Q: How does a helical minibinder hold a surface where nonpolar side chains sit among charged groups and exposed backbone? The target is a bacterial type II toxin-antitoxin system RelE/ParE family toxin.

Target: MAESRRPLVWLHGEIKTPPFSATARIETGLLLRRLQRGEKIGLPHVRPMPVIGARCAELRIVDENVTWRILYRADVDAIVIVAVFAKKTQATPATILAAAKARLRQYDRATRGED

Starting binder: MTKEEKEFLKAVKEFRANVKEATRRLDRLLEKAIRDGDEEMKQYILITMKEHASNVKALEKWMNSENPALKKKFQNLRKVIFRQLFKLLDKLEQ

Folding the sequences together gives this model.
């Protein structure tokens, strides 16, 4: 089987909500591996998220009566995961967006050698 | 050995120590969640372990790269990644 080209980097510093069902975990894994290979995934699974920044998107996983959202940025050398949350309403909370932006800023500072 | 090579080797040593320590603390937290019958915490720890393993794999890929820029990325990002993880573990152990 072909190896993934880009690693997944999980940025978090907070306690997450409980996980997906087993079925949703399998689907999430398959979709993440497609992203790692550089595959473009369109609607309804992936929605661009320019409000977070360039190359940022939302992966949607439907799990019974909730939709899980994974916010990420696709960099040339990594898929950078910056939020995972359950969404029962249409709007993404401003706190989640702010945290995602902050995590990317910290990652970028470290990547450029800035402390 | 150059200064840069010494700094890289120190980072590798620290990285490996951090992996061992994080794994040990996660194992203890999992054991406690199982003993306590805390299924929600158990699942959270299992997910955190998978994310930890993924981050270690990413860091190892960059650490072992022949590209000096990726080796430098490893050196800087290992600090960010483990600082965040240990902060989380500190909270969970309270």
């Amino acid at each position: 089987m072909a190896e993934s080209r880009r690693p997944l980097v999980w940025l978090h510093g907070e306690i997450k909500t409980p996980p997906f069902s087993a079925t949703a975990r399998i689907e999430t894994g398959l979709l993440l591996r497609r992203l790692q290979r550089g595959e473009k995934i369109g609607l309804p699974h992936v929605r661009p998220m320019p409000v977070i920044g360039a190359r940022c998107a939302e992966l949607r996983i439907v799990d019974e009566n909730v939709t899980w959202r994974i916010l990420y940025r696709a960099d040339v050398d990594a898929i950078v995961i910056v939020a995972v949350f359950a969404k029962k309403t249409q709007a993404t909370p401003a706190t989640i967006l702010a945290a995602a932006k902050a995590r990317l800023r910290q990652y970028d500072r470290a990547t450029r050698g800035e402390d | 050995m150059t200064k840069e090579e010494k700094e890289f080797l120190k980072a590798v040593k620290e990285f490996r120590a951090n992996v061992k320590e994080a794994t040990r603390r996660l194992d203890r937290l999992l054991e406690k969640a199982i003993r306590d019958g805390d299924e929600e915490m158990k699942q959270y720890i299992l997910i955190t372990m998978k994310e930890h393993a993924s981050n270690v794999k990413a860091l190892e890929k960059w650490m072992n790269s022949e590209n000096p820029a990726l080796k430098k990325k490893f050196q800087n990002l290992r600090k960010v990644i483990f600082r965040q993880l240990f902060k989380l573990l500190d909270k969970l152990e309270q």

A: It has to cover the nonpolar patches while giving polar groups partners. Here, binder helix 2 follows the target strand bearing Trp10, and helix 3 meets the target helix bearing Tyr107. All structures and outcomes are computed predictions, untested by experiment.

Q: Each candidate is compared with the best so far, the working design. What does I47E in helix 2 do?

A: Predicted affinity falls sharply. Binder Ile47 rests against target Pro19, and with glutamate no reliable pose emerges. A charge probably suits that nonpolar ring poorly.

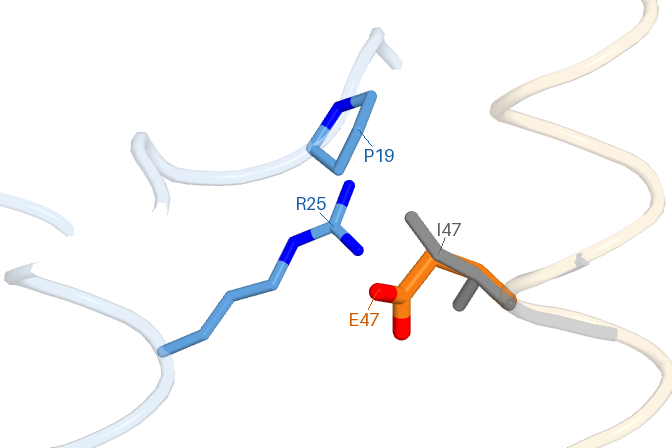
I47E overlaid on the earlier pose near target Pro19 and Arg25, with the old side chain gray, the new orange and target residues blue. Throughout, dashed lines are the polar contacts of just the one model drawn; only those that persist from model to model count as bonds in the text.

Q: What about Y44E, K50D and N55M?

A: This candidate scores far below the start, its placement uncertain. Binder Tyr44 originally touches target Ile15, while binder Asn55 meets target Trp10 and hydrogen-bonds to its backbone, a bond methionine cannot replace. Binder Lys50 has no steady partner. No single substitution can be blamed.

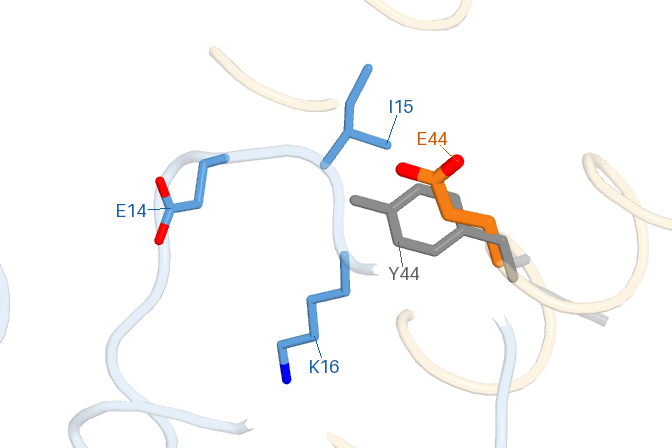
Y44E overlaid on the earlier pose near target Glu14, Ile15 and Lys16.

Q: And Y44Q, K61R and L77T?

A: Predicted affinity falls steeply, with no dependable pose. Binder Lys61 normally meets target Pro7 and the Arg5 backbone, and binder Leu77 covers target Tyr107 and Ala110. Losing nonpolar surface at positions 44 and 77 may contribute.

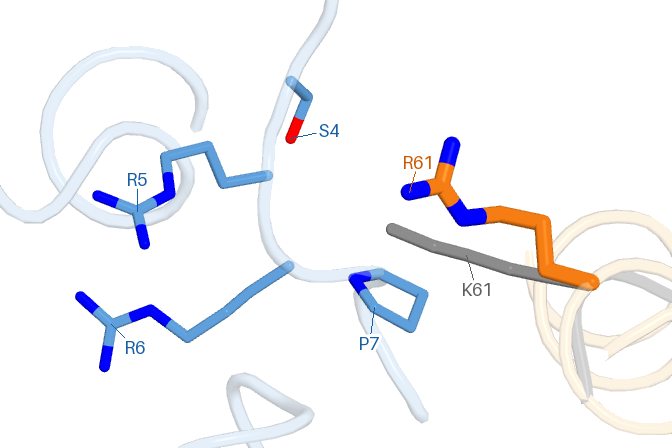
K61R overlaid on the earlier pose near target Arg5 and Pro7.

Q: Does L92N, near the end of helix 3, matter?

A: It scores far below the start. Binder Leu92 has no steady target contact, so contacts do not explain why the pose becomes uncertain. Asparagine might weaken the helix.

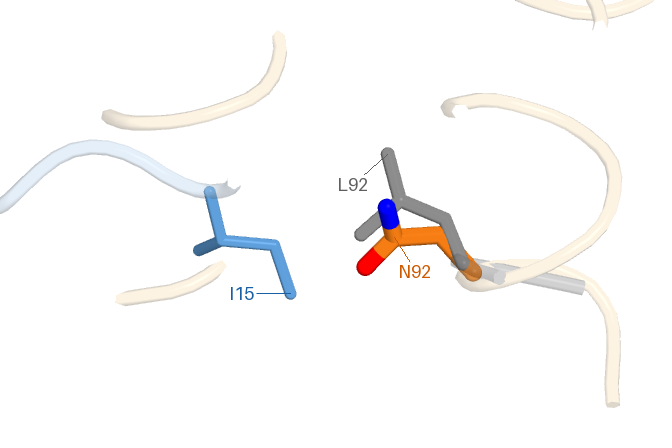
L92N overlaid on the earlier pose near target Ile15.

Q: How do Y44L, A58Y and K91G fare?

A: There is a large fall in predicted affinity, and no trustworthy pose. Binder Ala58 fits against target Pro7, where tyrosine may be too bulky. The binder also loses its ring at 44 and gains a flexible glycine away from the interface.

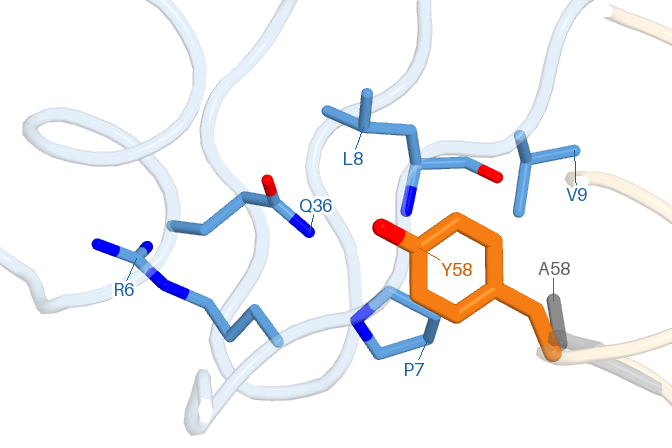
A58Y overlaid on the earlier pose near target Pro7 and Val9.

Q: And A58F, K73H and L77I?

A: They score far below the start, with placement unresolved. Crowding at 58 is again possible, as is a poorer fit at 77. Histidine may also miss binder Lys73's salt bridge to target Asp77 and hydrogen bond to target Tyr107.

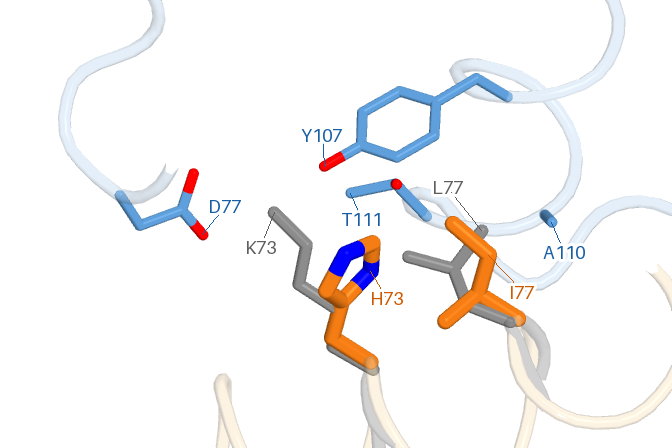
K73H and L77I overlaid on the earlier pose near target Asp77 and Tyr107.

Q: What happens with E51N alone?

A: Predicted affinity falls a long way. Binder Glu51 touches target Trp10, hydrogen-bonds to His12 and pairs with Lys16. Shorter, neutral asparagine keeps only the Trp10 contact, and the pose shifts, suggesting that reach and charge matter.

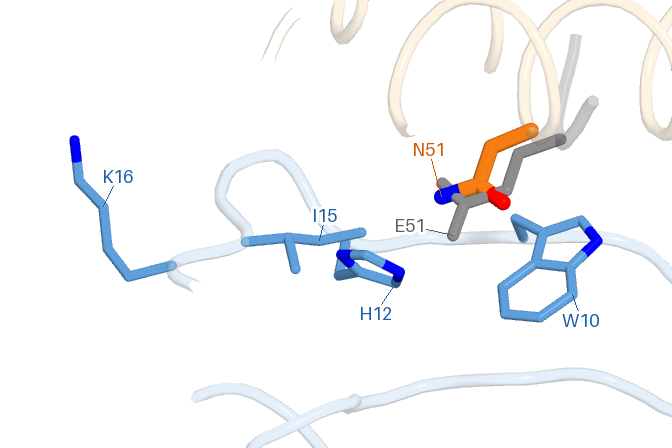
E51N beside target Trp10, His12 and Lys16.

Q: What of E51M, S54M and N55I?

A: The candidate scores far below the start and cannot be placed reliably. Binder Ser54 originally hydrogen-bonds to target Trp10 and the Leu8 backbone. Making all three positions nonpolar probably leaves target polar groups unpartnered.

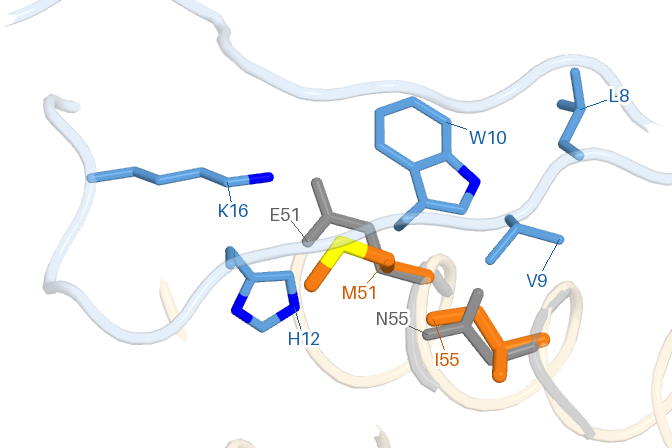
E51M and N55I overlaid on the earlier pose near target Trp10 and His12.

Q: And V80L in helix 3?

A: Predicted affinity rises, and this becomes the working design. Valine touches target Gln106, whereas the longer leucine reaches Tyr107 and Ala110, probably covering that patch better. Binder Asn76 also gains contact with target Gly113, and binder Arg83 forms a salt bridge with target Asp115.

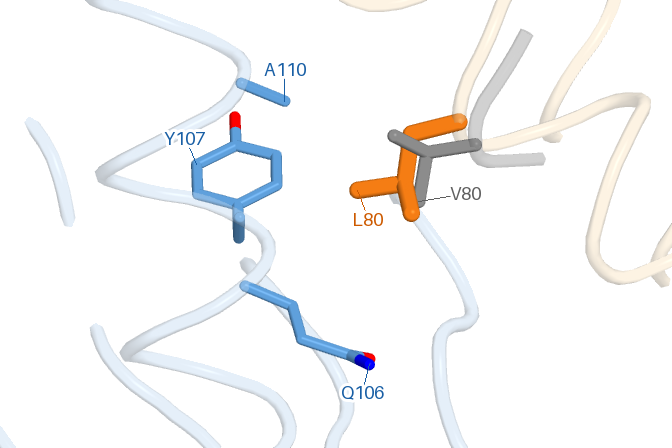
V80L beside target Gln106, Tyr107 and Ala110.

Q: What do K50E, Q84I and F86D do?

A: The candidate scores above the working design, so all three are carried forward. Binder Gln84 only grazes target Leu11 and Gln106, while isoleucine settles against Leu11. Binder positions 50 and 86 lack steady contacts before and after. The nonpolar pairing is a plausible cause, but it is not isolated.

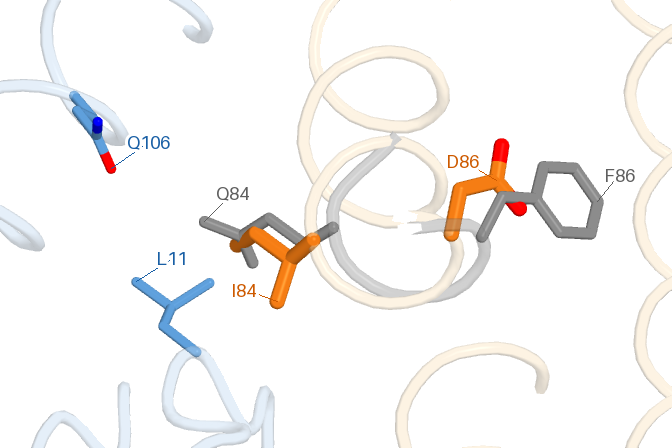
Q84I and F86D with target Leu11 and Gln106.

Q: How about S54G, N55H and L88G?

A: Predicted affinity falls heavily, and the pose is uncertain. The substitutions replace binder side chains that hydrogen-bond to the target strand, plus binder Leu88, which skims target Gly13. The glycines may also loosen the helices.

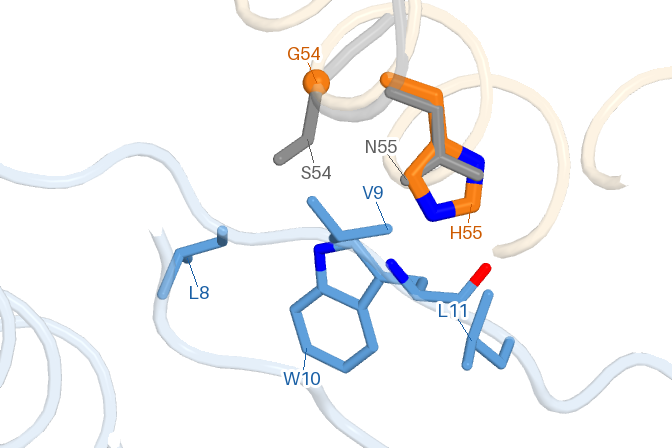
N55H and S54G overlaid on the earlier pose near target Leu8 and Trp10.

Q: And E51L, K73D and L80E?

A: These score far below the working design, without a credible pose. Leucine cannot hydrogen-bond to target His12, aspartate may repel target Asp77, and glutamate puts charge where binder Leu80 now covers target Gln106, Tyr107 and Ala110.

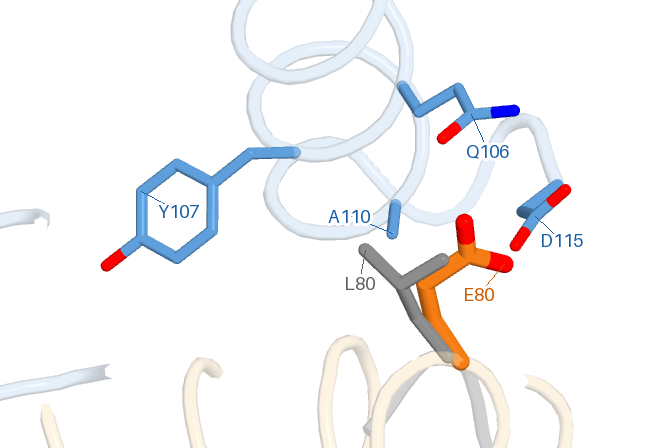
L80E overlaid on the earlier pose near target Tyr107 and Asp115.

Q: What comes of Q43V, K61Q and L80R?

A: Predicted affinity falls greatly, leaving placement unclear. Binder Gln43 only brushes target Pro19 by now, so charge at 80 or losing binder Lys61's contacts may matter more, though the effects cannot be separated.

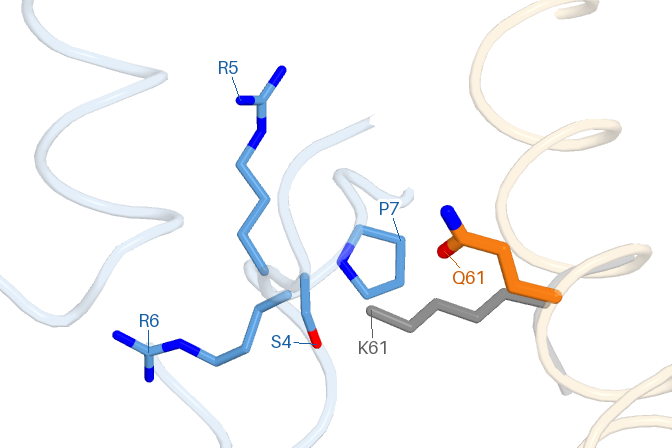
K61Q overlaid on the earlier pose near target Arg5 and Pro7.

Q: And W62F, E66K and L80V?

A: This combination scores far below the working design. Binder Trp62 spans target Pro7, Val9 and Ala78, but the smaller phenylalanine keeps only Pro7. Valine retains only target Gln106, and binder loop position 66 has no steady contact either way. Reduced coverage by both helices is a likely cause.

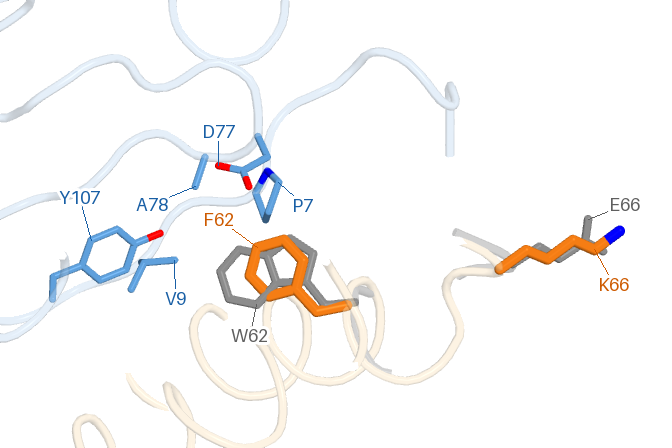
W62F and E66K with target Pro7, Val9 and Ala78.

Q: What does L85K in helix 3 do?

A: Predicted affinity falls sharply. Neither side chain steadily touches the target, yet the pose shifts, and binder Glu51 and Ser54 lose hydrogen bonds to target His12 and Trp10. The leucine may support the binder's own fold.

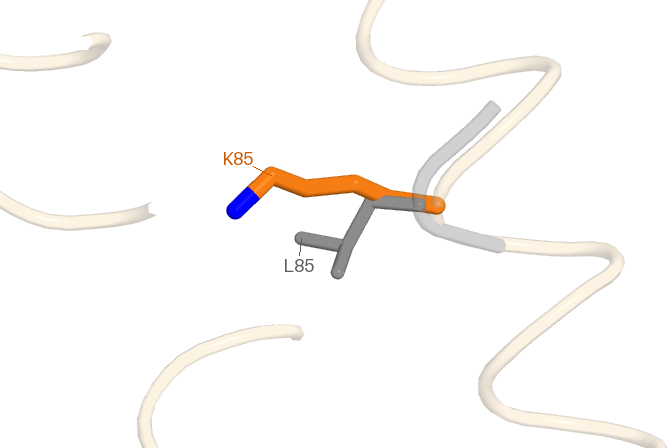
L85K with the old binder overlaid on the new pose and no target residue close enough to draw.

Q: How do Y44F, K61N and K73H compare?

A: They score far below the working design, with no reliable pose. Binder Tyr44, now against target Lys16, loses its hydroxyl, and both lysines give way to shorter residues. Losing the salt bridge to target Asp77 is one possible explanation.

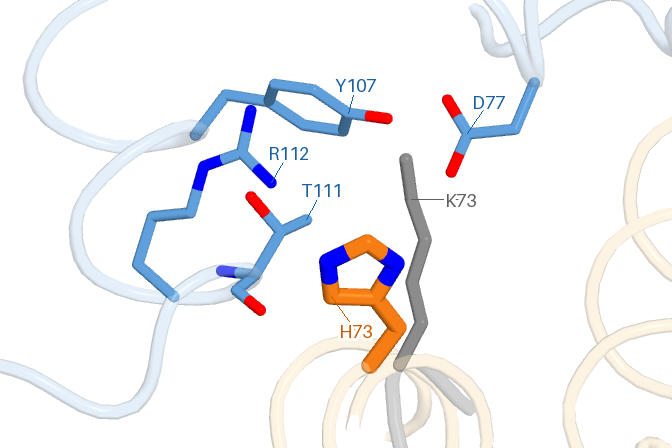
K73H beside target Asp77, Tyr107 and Thr111.

Q: And L80V by itself?

A: Predicted affinity falls. Valine keeps target Gln106 but loses Tyr107 and Ala110, while binder Lys61 and Trp62 lose target Pro7. This reversal supports the value of leucine's reach.

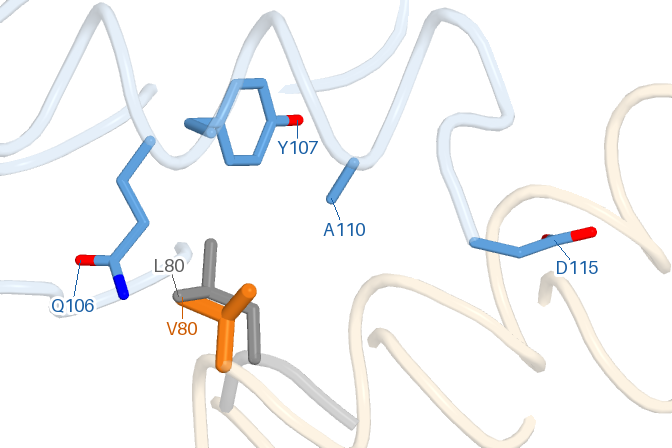
L80V beside target Gln106, Tyr107 and Ala110.

Q: What about the neighbouring I81W?

A: It scores far below the working design. Isoleucine grazes target Val9, and tryptophan merely grazes target Trp10. Meanwhile binder Trp62 loses target Val9, so the added bulk may disturb nearby packing.

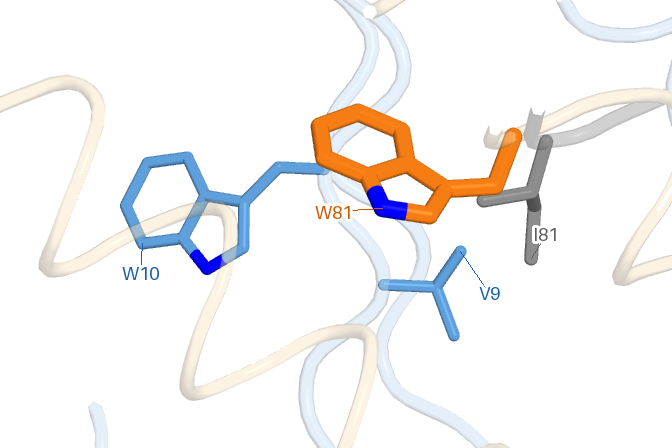
I81W beside target Val9 and Trp10.

Q: And K61I in helix 2?

A: Predicted affinity holds about level, and the working design keeps lysine. Isoleucine still touches target Pro7 but lacks the hydrogen bond to the Arg5 backbone, suggesting that bond is dispensable.

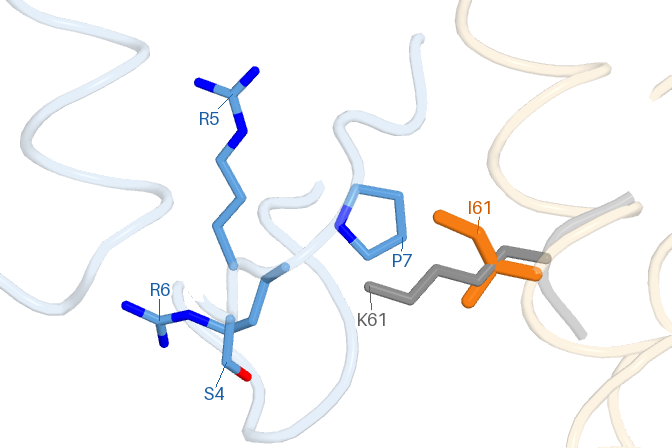
K61I beside target Arg5 and Pro7.

Q: Which design is best overall?

A: The one carrying K50E, V80L, Q84I and F86D. It scores far above the start, with a confidently predicted interface.

Final binder: MTKEEKEFLKAVKEFRANVKEATRRLDRLLEKAIRDGDEEMKQYILITMEEHASNVKALEKWMNSENPALKKKFQNLRKLIFRILDKLLDKLEQ

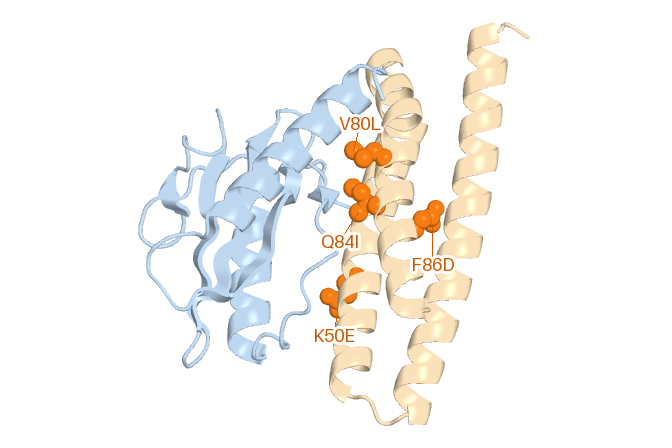
The final complex, with the target pale blue, the binder pale orange and side chains that differ from the start as orange spheres.

Q: What does this target want from a binder?

A: On binder helix 2, the predictions favor polar Glu51, Ser54 and Asn55 facing the target's Leu8 to His12 stretch, then small Ala58 and broad, aromatic Trp62 around target Pro7. Of these, only Glu51 is tested alone. Position 61 accepts lysine or isoleucine.

On binder helix 3, they favor Leu80 reaching target Tyr107 and Ala110. With less direct support, they also favor nonpolar Leu77 beside it, Ile84 against target Leu11, and positive Lys73 and Arg83 opposite target Asp77 and Asp115.

They disfavor glutamate at binder position 47, tryptophan at 81 and, less certainly, bulk at 58 or charge at 80. They also favor keeping binder Leu85 and Leu92, where polar replacements sharply lower predicted affinity even though neither residue steadily touches the target.